# Substitutions in an antibody Fv against MbtL

Target, the acyl carrier protein MbtL from Actinomycetes: MTSSPSTVSTTLLSILRDDLNIDLTRVTPDARLVDDVGLDSVAFAVGMVAIEERLGVALSEEELLTCDTVGELEAAIAAKYRDE

Starting Fv (heavy H: and light L: chains each numbered sequentially; target residues carry no prefix): VH: QVQLVESGGGVVRPGRSLRLSCAASGFTLIEHDMNWVRQAPGKGLEWVAYIFAELGTKYYRDSVKGRFTISRDDSKNTLYLQMNSLRTEDTAVYYCAREEGFYDPNGRYVQILDVWGLGTTVTVSS VL: DIVMTQSPLSLSVTPGEPASISCRSSQSLVGSKGKNFLDWYLQKPGHSPQLLIYLASNRFSGVPDRFSGSGSGTEYTLKISRVEAEDVGVYYCMQDLELPLTFGQGTKLEIK

Predicted complex (target, then binder):
Amino acid sequence: MTSSPSTVSTTLLSILRDDLNIDLTRVTPDARLVDDVGLDSVAFAVGMVAIEERLGVALSEEELLTCDTVGELEAAIAAKYRDE
Amino acid sequence: QVQLVESGGGVVRPGRSLRLSCAASGFTLIEHDMNWVRQAPGKGLEWVAYIFAELGTKYYRDSVKGRFTISRDDSKNTLYLQMNSLRTEDTAVYYCAREEGFYDPNGRYVQILDVWGLGTTVTVSS
Amino acid sequence: DIVMTQSPLSLSVTPGEPASISCRSSQSLVGSKGKNFLDWYLQKPGHSPQLLIYLASNRFSGVPDRFSGSGSGTEYTLKISRVEAEDVGVYYCMQDLELPLTFGQGTKLEIK
């Protein structure tokens, strides 16, 4: 058994920084995805495709609608990843 | 050798504060989800708080929300539980516990609480 | 919150005899890919808990093969085929499907 760093958190942060050009100093668990991070619908779509490609998980529209903050998004992704 | 050692427990009156520490050795704390779990005298286990690896998203049981804060200091490889406005029902042994993920022989991803500390005792009494 | 209910809450067993502990959840613990998010822990007297069984039926590293877990959905069972003195303590089931993580009340196992 090998140690398992949080692949979800690391992957999410790299997507925000590298794919979406987000300044990570603005990214905290309580940061609001729209109001604080500045994700519009196109950025969300690009981000979700990247998550699926790298982690093999996808969130439903209903699941995304319940996410207001970066932390909530991480938790939703992590729940799907854990269920793999 | 992976190890968790809690400290900072004590006897305090209701309404006071305590800060618990959980020193990690043998692994990098920020790379793991971490938990606080407590056990009241003669009672069962009760989950208290959760902090996600890296980003540090935090979750709490309802009865401690607003009073307790889970945090960590990455430079000290130490997890904390700040406990404010303590109540008699907070009396317990407090454990920190590491979340570990791995792929099992069938290729399934698994997360478990694989390493627990020895516990530190908090007594809240008037 | 998912309520976990164990039975019996106390068990006294003659050494060498089997033991069986039940755990029931207030809702299904089965994830979308068929995993049963149910773990079993043992807390020996004076010690912190230690993992025995993960995902309902898989023994953790170093756990003797006399321990086995089974079940699905809302009903799970831990069995010890031949109880030994070192098995005394309190057994907890825990669900790891969603936060808050919740434990059963515990089953105290003693030697007769």

All structures and binding changes here come from a prediction model, not from laboratory measurement.

## Candidate 1: H:E31I+H:L55I+H:E100R+H:Y109F

Do these substitutions cost any binding?

Prediction: Yes, a great deal. The starting design remains the reference.

In the reference, H:L55 lies against T28, P29, V70 and E74, while H:E31 meets P5 and S6, H:E100 meets S3, and H:Y109 meets Y81 and R82. Isoleucine branches nearer the backbone and may fit the leucine's site poorly, but the candidate cannot be placed reliably, so the cause is unknown.

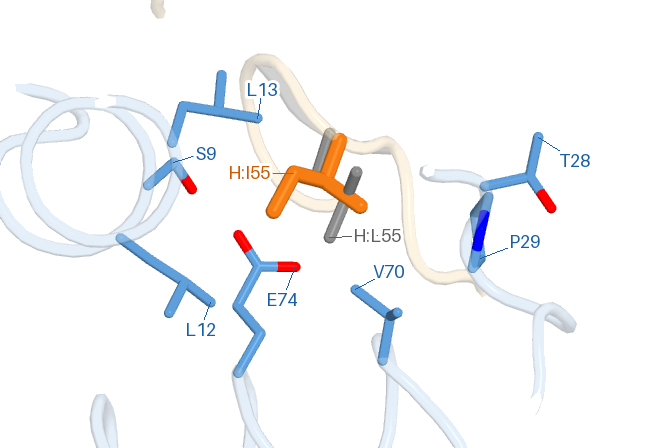
H:L55I near S9, L12, L13, T28, P29, V70 and E74, with the old side chain gray, the new one orange and target residues blue. In every panel, a dashed line is a polar contact in that particular model; the text goes by what most predictions agree on, which may be fewer bonds.

## Candidate 2: H:G101Y+H:F102R+H:Y103Q+L:G31V

What happens to binding with this set?

Prediction: It decreases sharply.

The set replaces two aromatics: H:F102, which rests on M1, and H:Y103, which hydrogen-bonds to Y81. It also enlarges two glycines that skim the target. Lost ring contacts or crowding could be responsible, but no dependable complex emerges.

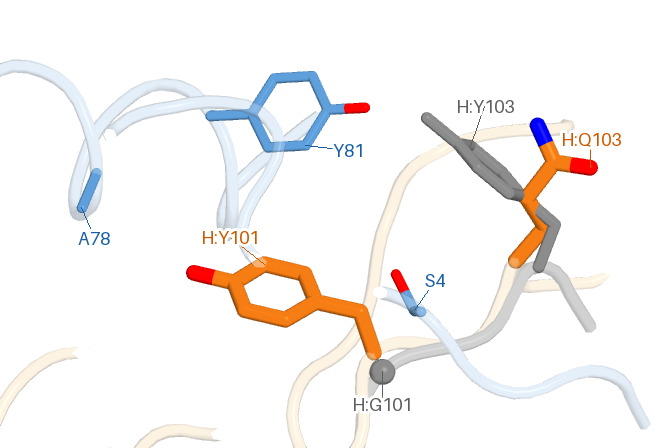
H:G101Y+H:Y103Q overlaid on the reference pose, with S4, A78 and Y81.

## Candidate 3: H:E31I+H:F52I+L:F37R+L:D96N

What are these likely to do to binding?

Prediction: Likely diminish it greatly.

H:F52 covers the helical residues E74, A75 and A78, L:F37 contacts D83, and L:D96 forms a salt bridge with R82. Isoleucine lacks the ring's broad face, and asparagine lacks the charge. With the candidate's placement uncertain, neither can be singled out.

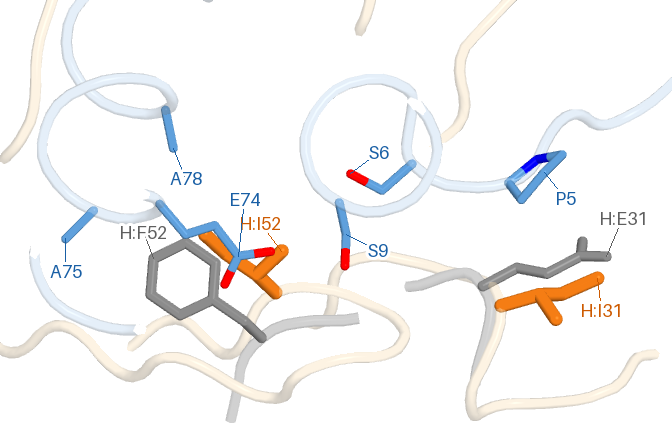
H:F52I+H:E31I with P5, S6, S9, E74, A75 and A78.

## Candidate 4: H:L55Y+H:Y59E

Is it correct to say this pair outperforms the reference?

Prediction: Incorrect; it falls far short.

Tyrosine may be too bulky for the site H:L55 occupies around P29 and V70. Glutamate replaces a ring resting on A75 with a charge. Both explanations are tentative, since the model finds no convincing arrangement.

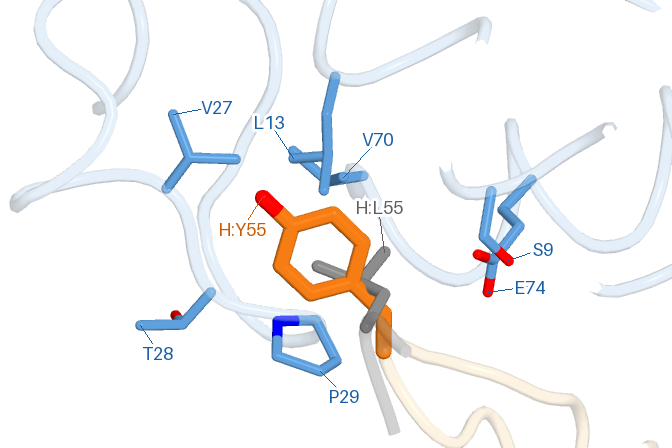
H:L55Y with S9, L13, V27, T28, P29, V70 and E74.

## Candidate 5: H:E31N+H:Y109F

Does this pair make a better binder?

Prediction: No, a worse one.

H:N31 keeps the backbone hydrogen bond with S6 but loses contact with P5, and H:Y59 slips from A75. H:F109 still sits against Y81 and R82. The missing charge or hydroxyl may matter, but these small contact changes do not settle it.

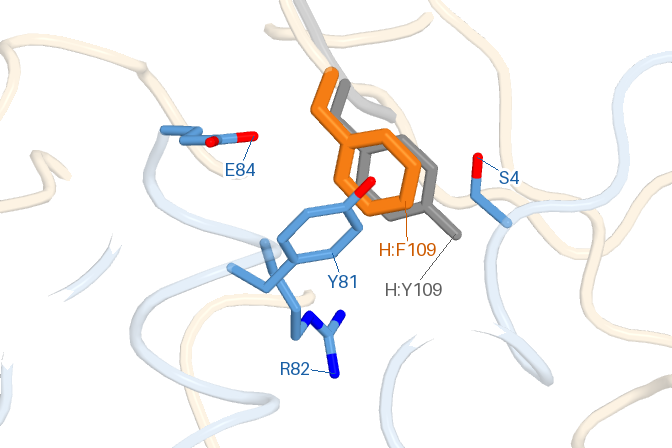
H:Y109F with S4, Y81, R82 and E84.

## Candidate 6: H:Q111E+L:V30L

Is there a binding cost to these two?

Prediction: No cost; binding roughly holds. Neither is carried forward.

H:E111 keeps glutamine's contact with R82 and adds a salt bridge. Neither L:V30 nor L:L30 steadily touches the target, and H:Y59 loses its packing against A75. The new charge pair may only repay the cost of shedding water.

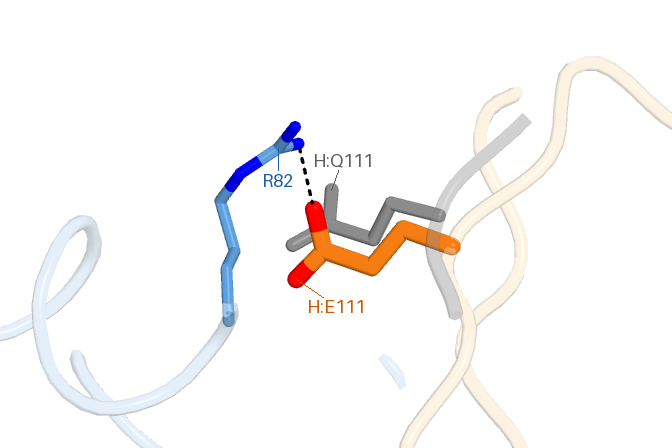
H:Q111E beside R82.

## Candidate 7: H:E99Y+L:L99F

If we introduce these aromatics, what happens to binding?

Prediction: It increases. This becomes the reference.

Neither original residue steadily contacts the target. Afterwards, H:Y99 only grazes R82, L:F99 still has no lasting contact, and L:D96 loses its salt bridge with R82. The contacts do not explain the gain; the rings may help support the binding loops.

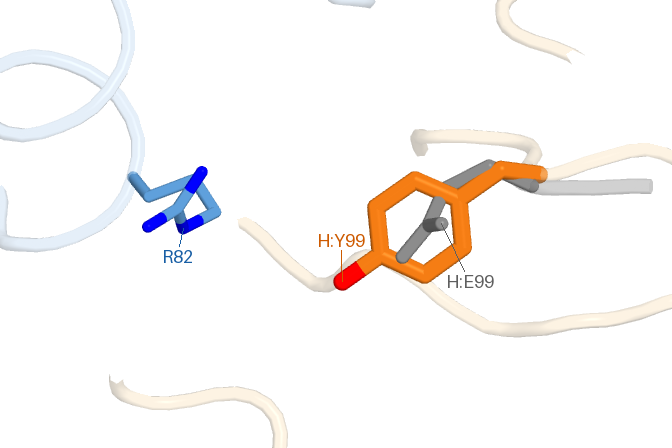
H:E99Y beside R82.

## Candidate 8: H:H32Y+H:A53G+H:N106D+L:V30L

How is this set likely to affect binding?

Prediction: Likely weaken it severely.

Of the four original residues, only H:A53 steadily engages the target, touching S6 and hydrogen-bonding to S9 through its backbone. Glycine removes its methyl group and may loosen the loop, though there is no trustworthy structure to check.

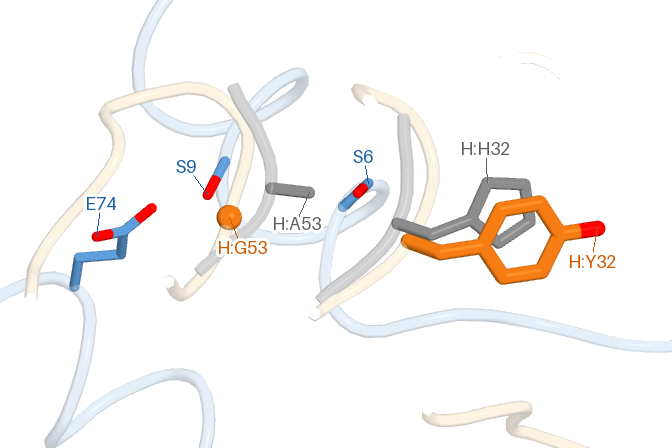
H:A53G+H:H32Y with S6, S9 and E74.

## Candidate 9: H:F52Y+H:Q111R

Is it fair to say this candidate beats the reference?

Prediction: No; it underperforms badly.

H:F52Y adds a hydroxyl to a ring pressed against E74, A75 and A78, while H:Q111R puts a positive charge where glutamine meets R82. Crowding and repulsion are plausible, but the bound geometry is unresolved.

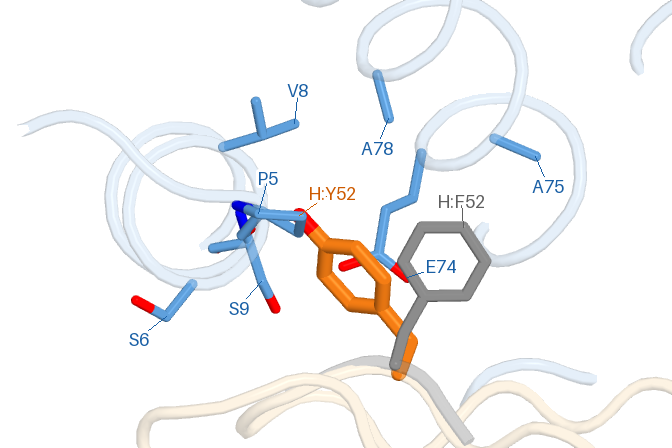
H:F52Y overlaid on the reference pose, with S6, S9, E74, A75 and A78.

## Candidate 10: H:D33G+H:Y109W

Do these substitutions improve the binder?

Prediction: No, they make it much worse.

H:D33 only brushes P5 and S6, whereas H:Y109 lies against Y81 and R82. Tryptophan may overfill that space, or glycine may unsettle the first heavy-chain loop. The model cannot dock this candidate with confidence.

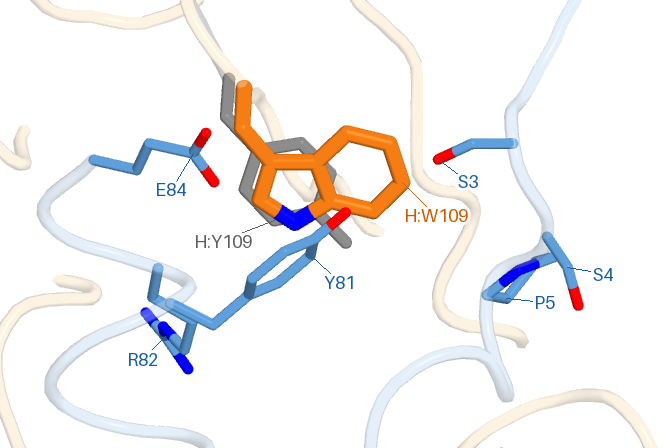
H:Y109W with S3, S4, P5, Y81, R82 and E84.

## Candidate 11: H:G56E+H:F102H

Does this pair sacrifice any binding?

Prediction: Yes, the loss is large.

In the current reference, H:G56 just reaches P29 and H:F102 just reaches S3. Such faint contacts explain little, and the new ones are uncertain. Glycine may permit a turn that glutamate strains.

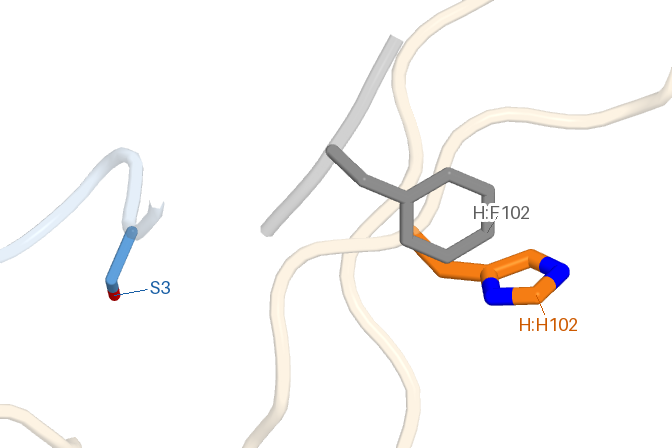
H:F102H beside S3.

## Candidate 12: H:A53S+H:G101D+H:Y103H+L:P100S

Suppose these four go in: what happens to binding?

Prediction: It increases. All four join the reference.

H:S53 turns alanine's packing against S6 into a hydrogen bond and keeps the backbone bond to S9. H:D101 pairs backbone to backbone with S4, which glycine only skimmed. H:H103 gives up tyrosine's bond to Y81 and grazes T2.

L:S100, like the proline, makes no steady contact, but neighbouring L:F99 now settles onto A75, A78 and A79, whose methyl groups suit a ring. Together, these gains may outweigh H:Q111's lost packing against R82 and L:L97's lost backbone bond to it.

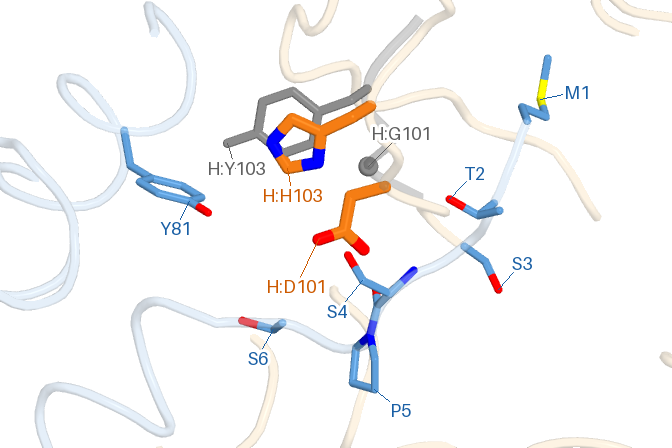
H:G101D+H:Y103H with M1 through S6 and Y81.

## Candidate 13: H:S53T+H:E54I+L:G31R+L:F99L

What is the likely effect on binding?

Prediction: A steep decline.

L:F99 spans A75, A78, A79 and R82, whereas leucine scarcely reaches A75. H:T53 touches S6 without serine's hydrogen bond. H:E31 and H:L55 lose their backbone bonds to S6 and S9, respectively, and H:L55 leaves V70.

H:I54 adds contact with S6, L:R31 meets D83, and L:D96 regains its salt bridge with R82, but these apparently cannot compensate.

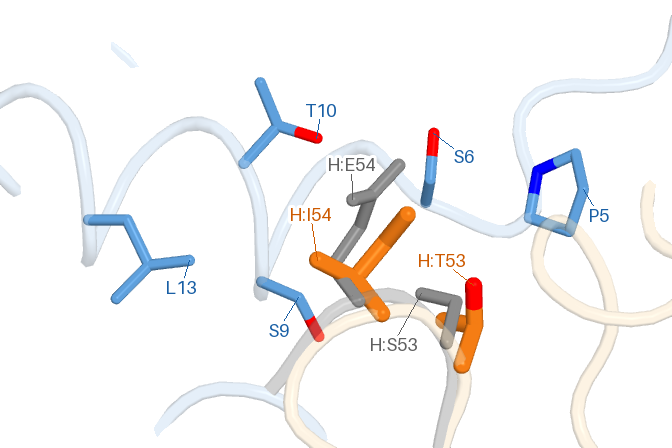
H:S53T+H:E54I with P5, S6, S9, T10 and L13.

## Candidate 14: H:D101Y+H:Q111R

Is it correct that this pair binds better than the reference?

Prediction: Incorrect; it underperforms.

H:Y101 still hydrogen-bonds to S4, though no longer backbone to backbone, and leans on S6. H:R111 trades glutamine's hydrogen bond with R82 for close contact between positive charges. Repulsion would also fit candidate 9, but neither tests the arginine alone.

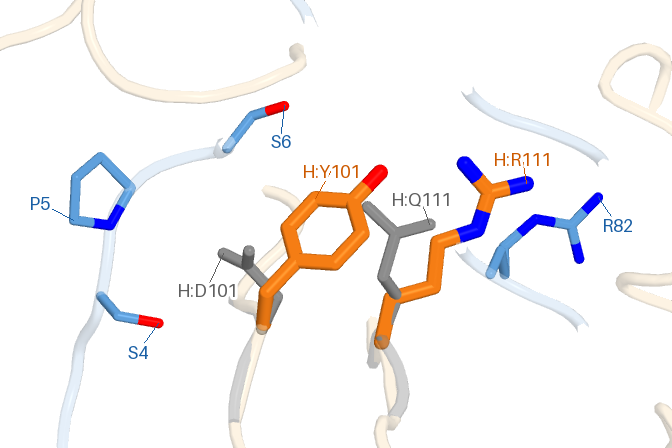
H:D101Y+H:Q111R with S4, P5, S6 and R82.

## Candidate 15: H:Y59F+L:V30L

Is the Fv a better binder with these two?

Prediction: Yes, it is. This becomes the reference.

H:F59 only brushes A75, where tyrosine sat more firmly. L:L30 makes no steady contact, and H:E31 loses its packing against P5. Nothing here explains the gain, and L:V30L also appears in candidates that do not improve.

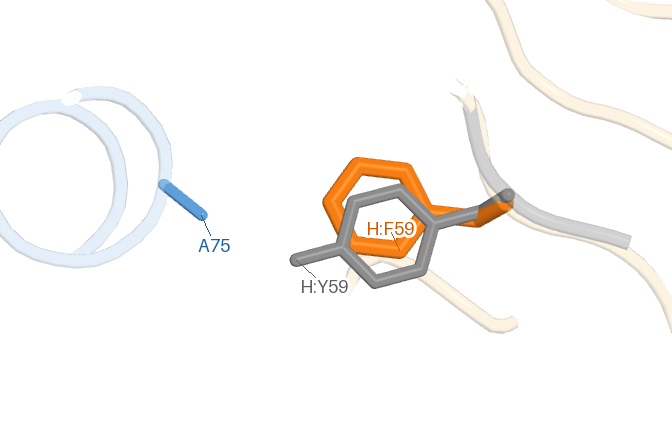
H:Y59F beside A75.

## Candidate 16: H:D101G+L:F99L

Does restoring these starting residues cost binding?

Prediction: Yes, binding weakens. The reference stands.

H:G101 loses aspartate's backbone bond with S4 and its contact with S6. L:L99 gives up the ring's contacts with A78, A79 and R82, and H:Y50 loses a hydrogen bond to R82. This suggests that H:D101, L:F99 or both support the interface.

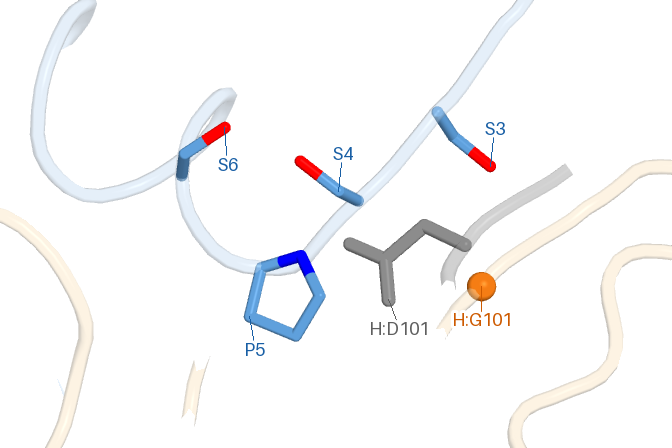
H:D101G with S3, S4, P5 and S6.

## The final design

Candidate 15 is best overall and is predicted to bind far better than the start. It carries H:A53S+H:Y59F+H:E99Y+H:G101D+H:Y103H+L:V30L+L:L99F+L:P100S.

Final sequence: VH: QVQLVESGGGVVRPGRSLRLSCAASGFTLIEHDMNWVRQAPGKGLEWVAYIFSELGTKFYRDSVKGRFTISRDDSKNTLYLQMNSLRTEDTAVYYCARYEDFHDPNGRYVQILDVWGLGTTVTVSS VL: DIVMTQSPLSLSVTPGEPASISCRSSQSLLGSKGKNFLDWYLQKPGHSPQLLIYLASNRFSGVPDRFSGSGSGTEYTLKISRVEAEDVGVYYCMQDLEFSLTFGQGTKLEIK

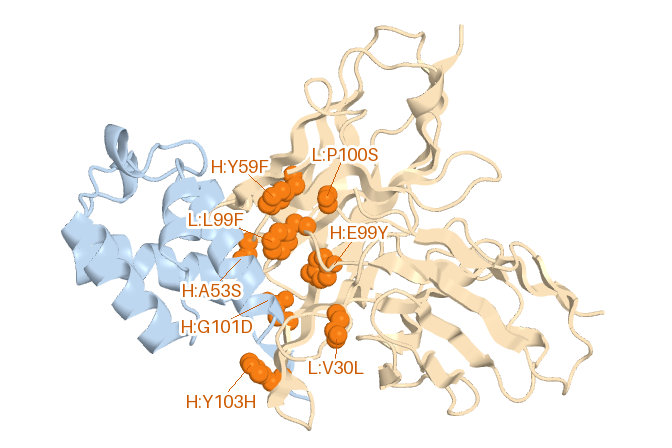
The final complex, with the target pale blue, the binder pale orange and substituted side chains as orange spheres.

## What MbtL wants from a binder

Near the target's N-terminus, the predictions favor hydrogen bonds. The backbones of H:H103, H:D101 and H:E31 pair with T2, S4 and S6, while the polar side chains of H:E100 and H:S53 reach S3 and S6.

Along the helical surface from V70 to R82, they favor fitted hydrophobic groups: leucine at H:L55 and rings at H:F52, L:F99 and H:Y109. H:T57 adds a hydrogen bond to E74.

Around R82 and D83, they favor hydrogen-bonding partners, supplied by H:Y50, H:Q111, L:S32, L:K35 and the backbone of L:D96, with the L:F37 ring alongside. Salt bridges to R82 do not track with better predicted binding.

The predictions argue against a positive charge beside R82, reshaping H:F52, H:L55 or H:Y109, and shrinking L:F99. Because every candidate combines substitutions, each of these preferences remains an inference.